The target is a Fis family transcriptional regulator from Aquisalimonas.

Target sequence: MNESERKNLEHELNATLGRACEAARGEIPGFQWVTHVMEYGEVTTNIHVVWVFDSNRHLAEALRAGHEAYLNHLTEEALEAAGVTVSDIRQHVDFDSEEECARAHGGDWKLRLTSEPEHVH

Starting nanobody binder, numbered sequentially along the chain: QLQLVESGGGLVQAGGSLRLSCTASGSSIRMGWFRQGPGKEREFVASIRWDGGSTYYVDSVKGRFTISRDNAKNTLYLQMNSLKSEDTAVYYCAAGRFLKGGNASHWGKGTRVTVSS

All structures and effects on binding described here are computational predictions, not measurements.

What happens on mutating the binder's glycine 96 to glutamate? Predicted affinity falls sharply. Gly96 only grazes target Ser115, and with glutamate the binder cannot be placed reliably. There may be no room here for a charged side chain.

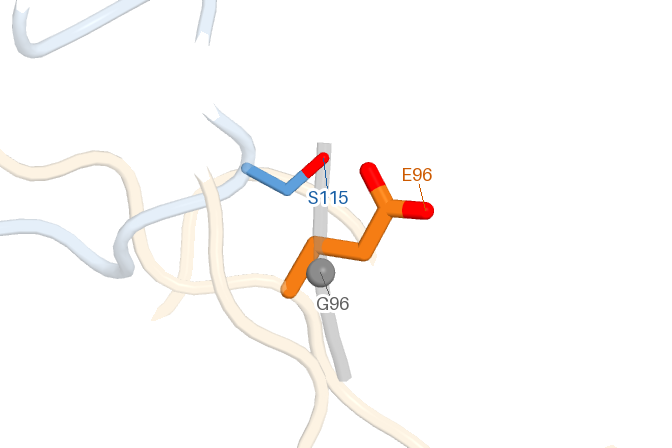
Glycine 96 to glutamate, overlaid on the earlier pose near target Ser115, with the old residue gray, the new one orange and the target blue. Throughout, dashed lines are the polar contacts of just the one model drawn; only those that persist from model to model count as bonds in the text.

How does glycine 52 to leucine fare? Predicted binding improves, and the mutation is kept. Gly52 has no steady contact, whereas Leu52 brushes target Leu59. The binder also shifts: its Arg49 gains a salt bridge to target Asp96 and a hydrogen bond to the Phe95 backbone, while nearing the like-charged Arg112. Binder Trp50 leaves target Glu100. The benefit may owe as much to this shift as to the leucine's own contact.

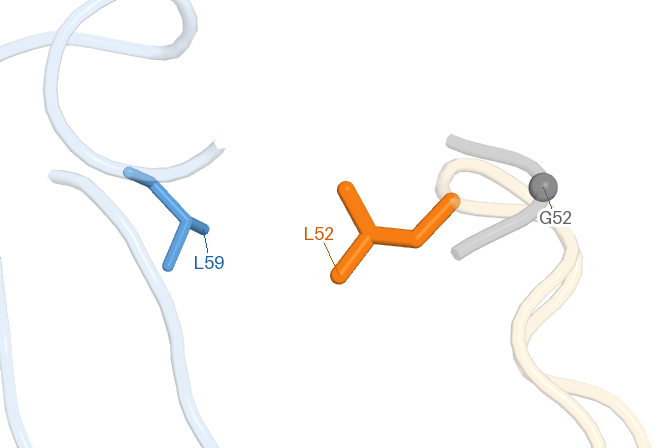
Glycine 52 to leucine, beside target Leu59.

What if arginine 97 to glutamate is paired with lysine 100 to aspartate? The modelled interaction gets much weaker, with no dependable binding position. Binder Arg97 forms salt bridges with target Asp94 and Asp96, while binder Lys100 lies against target Gln91 and hydrogen-bonds to its backbone. Repulsion between acids is plausible, but the trial cannot separate the mutations.

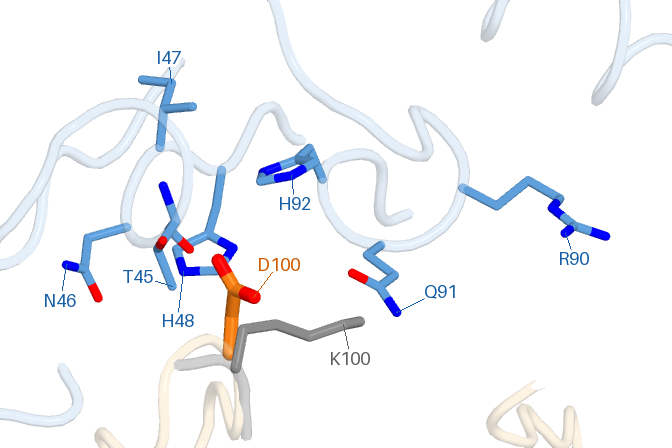
Lysine 100 to aspartate, overlaid on the earlier pose near target His48 and Gln91.

What does leucine 52 to serine do? Predicted affinity is far lower, and the binder's placement becomes uncertain. Small, polar serine may suit target Leu59 poorly, though so light a contact hardly explains so large a drop.

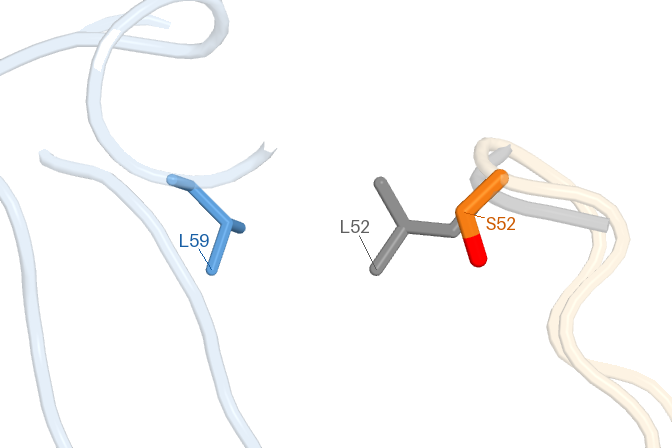
Leucine 52 to serine, overlaid on the earlier pose near target Leu59.

How about tyrosine 56 to threonine? Predicted binding is essentially unchanged, and tyrosine stays. Tyr56 hydrogen-bonds to target Asp88 and Gln91 and rests against Arg90 and Gln91, all of which the shorter threonine loses. Possibly in compensation, binder Lys100 gains a hydrogen bond to target Gln91, and binder Lys62 no longer sits near the like-charged target Arg90.

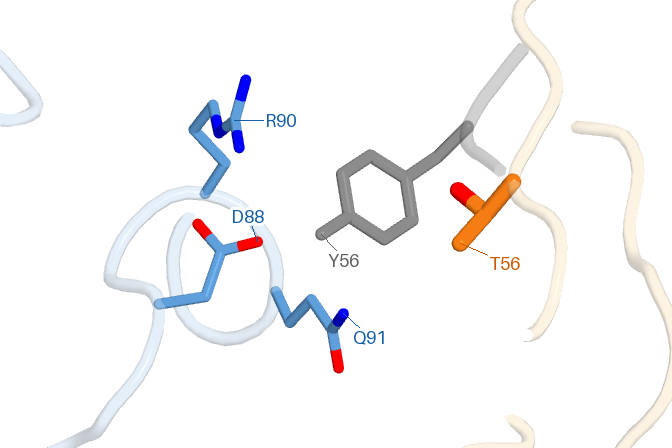
Tyrosine 56 to threonine, with target Asp88, Arg90 and Gln91.

What follows from phenylalanine 98 to arginine? Predicted affinity drops steeply, and no reliable complex emerges. The Phe98 ring sits on target Val37, His48 and Val50, a largely nonpolar patch that probably accommodates a charge poorly.

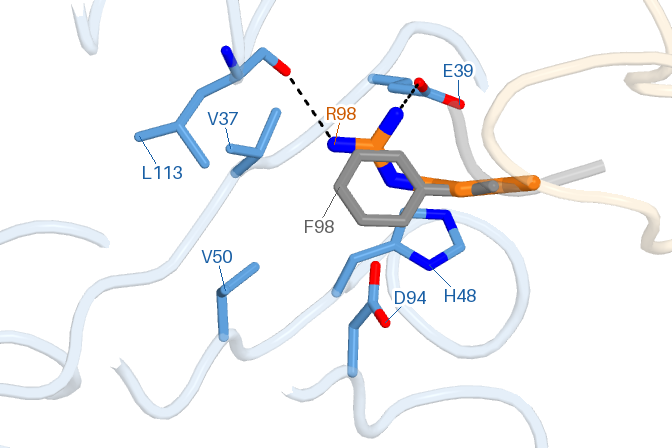
Phenylalanine 98 to arginine, with target Val37, His48 and Val50.

And arginine 97 to leucine? Predicted binding is greatly reduced, leaving the binder's position unclear. Leucine cannot form salt bridges with target Asp94 and Asp96. These apparently outweigh any repulsion between binder Arg97 and nearby target Arg112.

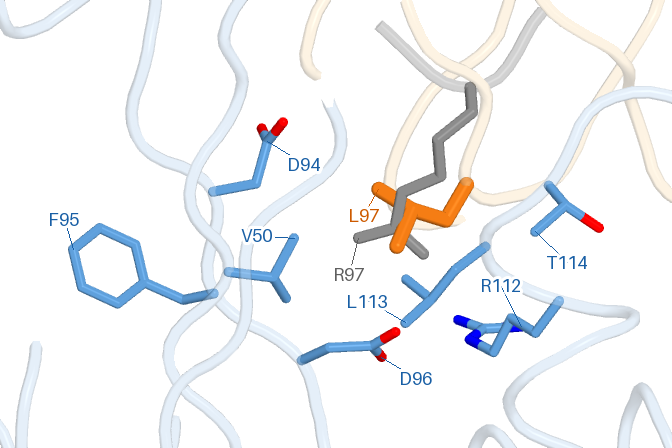
Arginine 97 to leucine, with target Asp94, Asp96 and Arg112.

What is the effect of leucine 52 to valine? The modelled interaction gets weaker. Valine loses the light touch on target Leu59, and binder Tyr56 loses its hydrogen bond to target Asp88. Valine is also hydrophobic, so leucine's length or shape seems to matter.

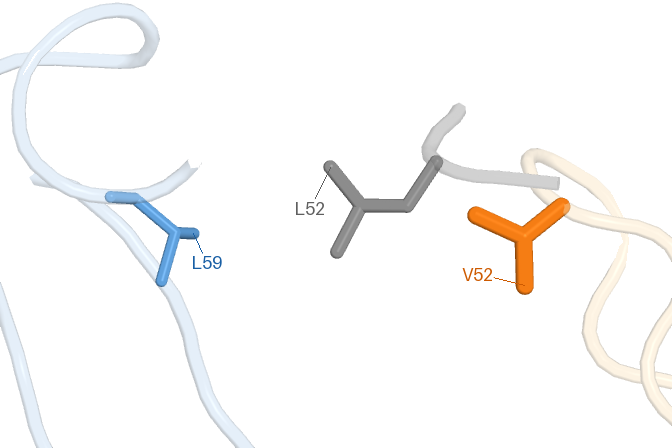
Leucine 52 to valine, beside target Leu59.

What comes of phenylalanine 98 to alanine? Predicted affinity is much lower, with no trustworthy placement. A methyl group probably cannot cover target Val37, His48 and Val50 as the ring does, so losing the ring is costly even without adding a charge.

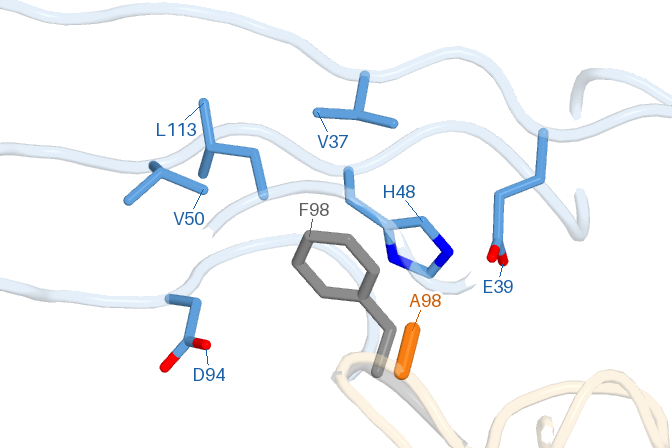
Phenylalanine 98 to alanine, overlaid on the earlier pose near target Val37, His48 and Val50.

How do arginine 49 to lysine and histidine 106 to leucine fare together? Predicted affinity rises, and both join Leu52 in the best design so far. Lys49 keeps arginine's links to target Asp94, Asp96 and the Phe95 backbone, and neither residue at binder position 106 makes steady contact.

The gains lie elsewhere. Binder Ser25 forms a backbone hydrogen bond with target Val120, binder Asp51 forms a salt bridge with target Arg103, and binder Leu52 meets target Glu100. This trial alone credits neither mutation individually.

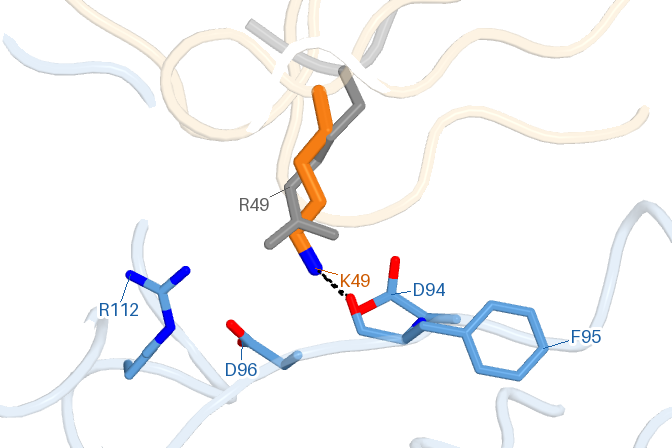
Arginine 49 to lysine, with target Asp94, Phe95, Asp96 and Arg112.

What about serine 105 to glycine with leucine 106 to histidine? Predicted binding is reduced. Glycine gives up serine's hydrogen bond to target Glu116 and its contact with Pro117, although binder His106 now meets that proline. Binder Phe98 and Gly101 also lose contacts with target Asp94 and Gln91, respectively. Either mutation could be responsible.

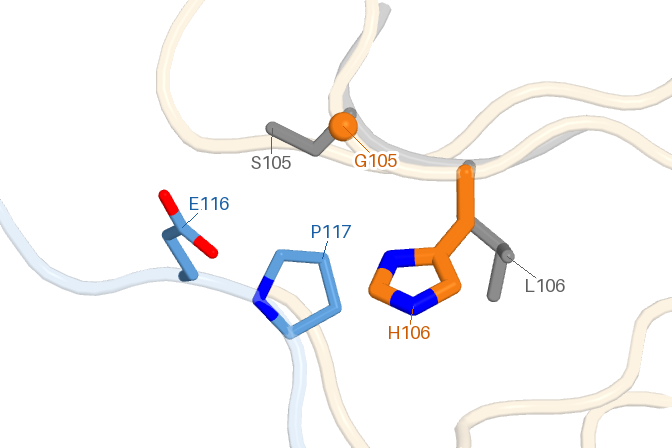
Serine 105 to glycine and leucine 106 to histidine, with target Glu116 and Pro117.

How does the binder respond to phenylalanine 98 to histidine? Its predicted affinity falls a long way, and its placement is uncertain. Phe98 contacts target Val37, His48, Val50 and now Asp94. Histidine retains a ring, but perhaps one too small and polar for this patch.

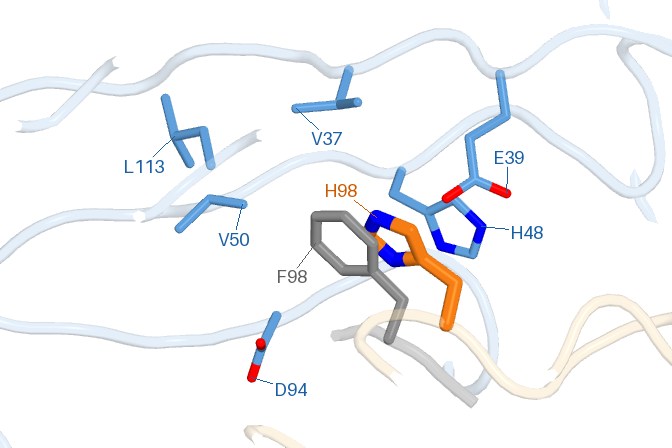
Phenylalanine 98 to histidine, with target Val37, His48, Val50 and Asp94.

What if leucine 52 to valine accompanies asparagine 103 to histidine? The modelled interaction is far weaker, with no dependable arrangement. Binder Leu52 rests against target Asn56 and Glu100, and binder Asn103 hydrogen-bonds to target Asn46. Valine alone is unfavorable in an earlier design, so histidine's share remains unclear.

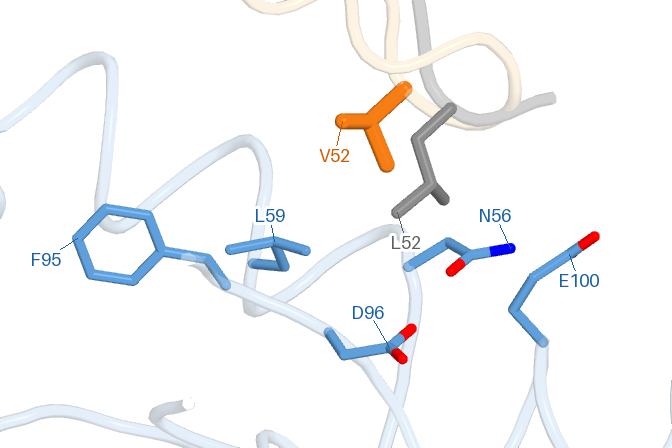
Leucine 52 to valine, with target Asn56, Leu59 and Glu100.

What does serine 54 to isoleucine do? Predicted affinity is much higher, making this the best design so far. Serine only skims target Leu63, whereas isoleucine nestles against both Leu59 and Leu63. A larger nonpolar side chain probably buries this hydrophobic helix surface more fully.

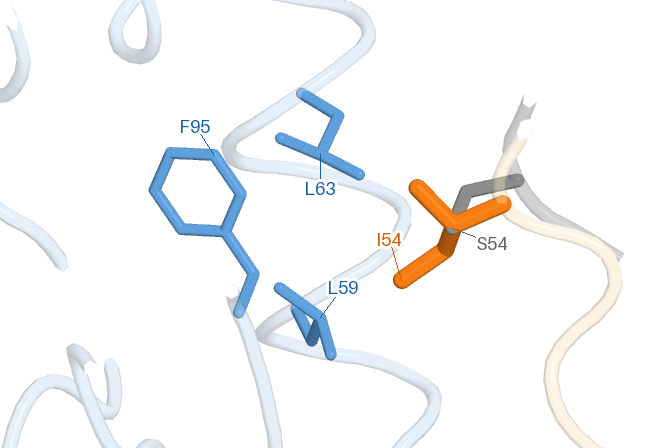
Serine 54 to isoleucine, with target Leu59, Leu63 and Phe95.

What happens with leucine 52 to glycine? Predicted binding is sharply reduced, and the binder has no clear position. Glycine lacks a side chain to meet target Asn56 and Glu100. The starting design manages with glycine, so the present interface may have come to depend on leucine.

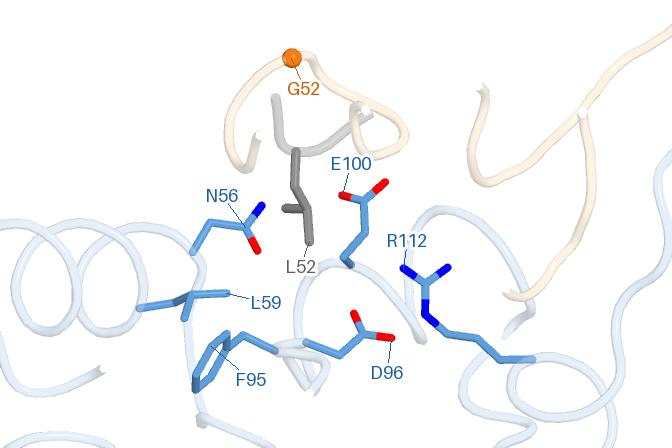
Leucine 52 to glycine, overlaid on the earlier pose near target Asn56, Leu59 and Glu100.

How about serine 105 to tyrosine? The modelled interaction gets much weaker. Tyrosine lies against target Glu116 and Pro117 but lacks serine's hydrogen bond to Glu116. Binder Arg97 leaves target Leu113, while binder Phe98 reaches target Glu39. The added bulk seems a poor substitute for a small, well-placed hydroxyl.

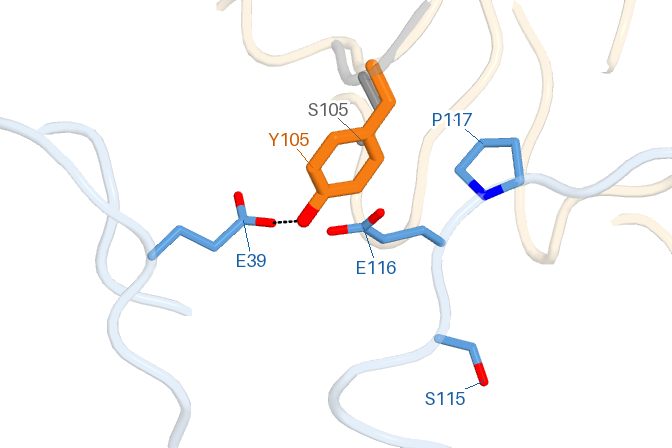
Serine 105 to tyrosine, with target Glu116 and Pro117.

What is the effect of lysine 100 to serine? Predicted affinity holds about level, and lysine stays. Both residues lean on target Gln91. Serine trades lysine's hydrogen bond to the target's Val93 backbone for bonds to His48 and the Gln91 backbone, suggesting that positive charge is dispensable here.

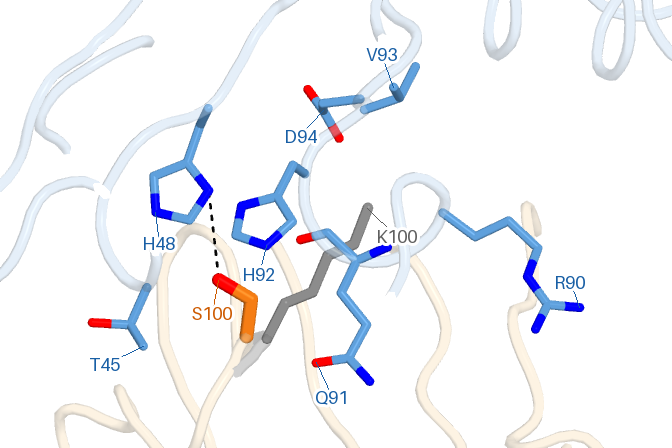
Lysine 100 to serine, with target His48, Gln91 and Val93.

And lysine 49 to arginine? Predicted affinity falls steeply. Both residues bond to target Asp94, Asp96 and the Phe95 backbone, so direct contacts do not explain it. Elsewhere, binder Asp51 swaps its salt bridge from target Arg103 to Arg112 and meets Glu100. Binder Ile29 and Phe98 lose contact with target Arg112 and Asp94, respectively. Arginine's broader tip may unsettle its surroundings.

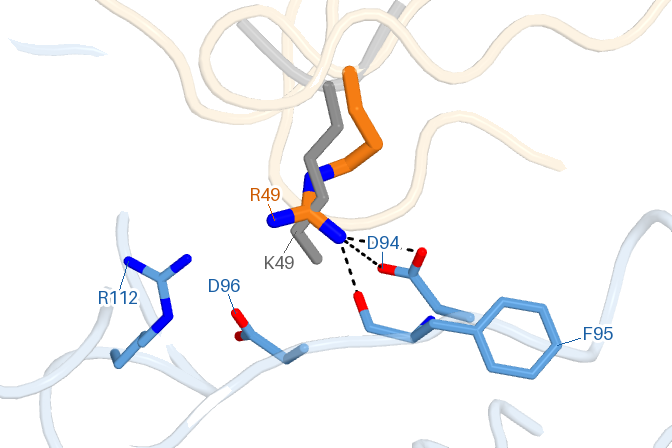
Lysine 49 to arginine, with target Asp94, Phe95, Asp96 and Arg112.

What comes of isoleucine 29 to leucine? Predicted binding is reduced. Leucine keeps the contact with target Arg112 but loses Ser115. Binder Arg97 gives up target Asp94, Asp96 and the Arg112 backbone, forming a salt bridge with Glu39 instead. A change in branching thus appears to disturb charge pairing elsewhere.

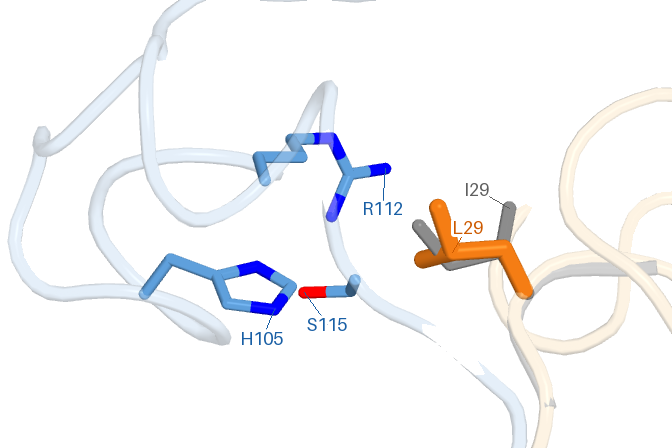
Isoleucine 29 to leucine, with target His105, Arg112 and Ser115.

Which design is best overall? It carries arginine 49 to lysine, glycine 52 to leucine, serine 54 to isoleucine and histidine 106 to leucine. Its predicted affinity is far higher than the starting design's, and its interface is modelled with confidence.

Final sequence: QLQLVESGGGLVQAGGSLRLSCTASGSSIRMGWFRQGPGKEREFVASIKWDLGITYYVDSVKGRFTISRDNAKNTLYLQMNSLKSEDTAVYYCAAGRFLKGGNASLWGKGTRVTVSS

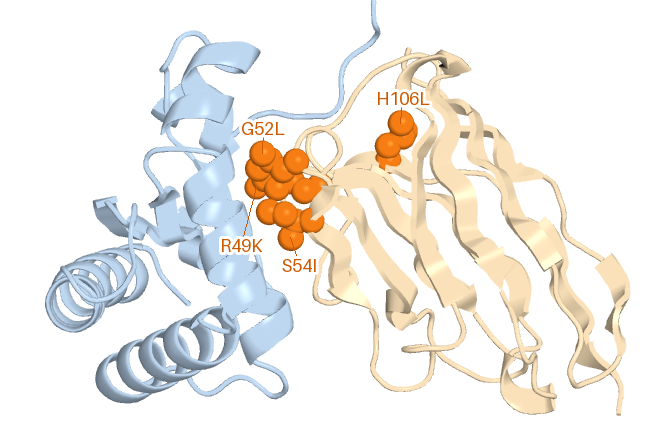
The final complex, with the target pale blue, the binder pale orange and the mutated side chains as orange spheres.

What does this target want from a binder? The predictions favor positive charge facing target Asp94 and Asp96, supplied by binder Arg30, Arg97 and Lys49, with lysine preferred over arginine at 49. They also favor closely fitted nonpolar side chains. On the target's strands, binder Phe98 covers Val37, His48 and Val50. On its helices, binder Ile54 meets Leu59 and Leu63, binder Leu52 meets Asn56 and Glu100, and binder Ile29 meets Arg112. A small hydrogen-bond donor at binder position 105 suits target Glu116.

Binder positions 56 and 100 are more forgiving, accepting threonine and serine, respectively. The predictions argue against glutamate at 96, removing the positive charge at 97, replacing Phe98 with something small or polar, shortening Leu52, and placing tyrosine at 105 or leucine at 29.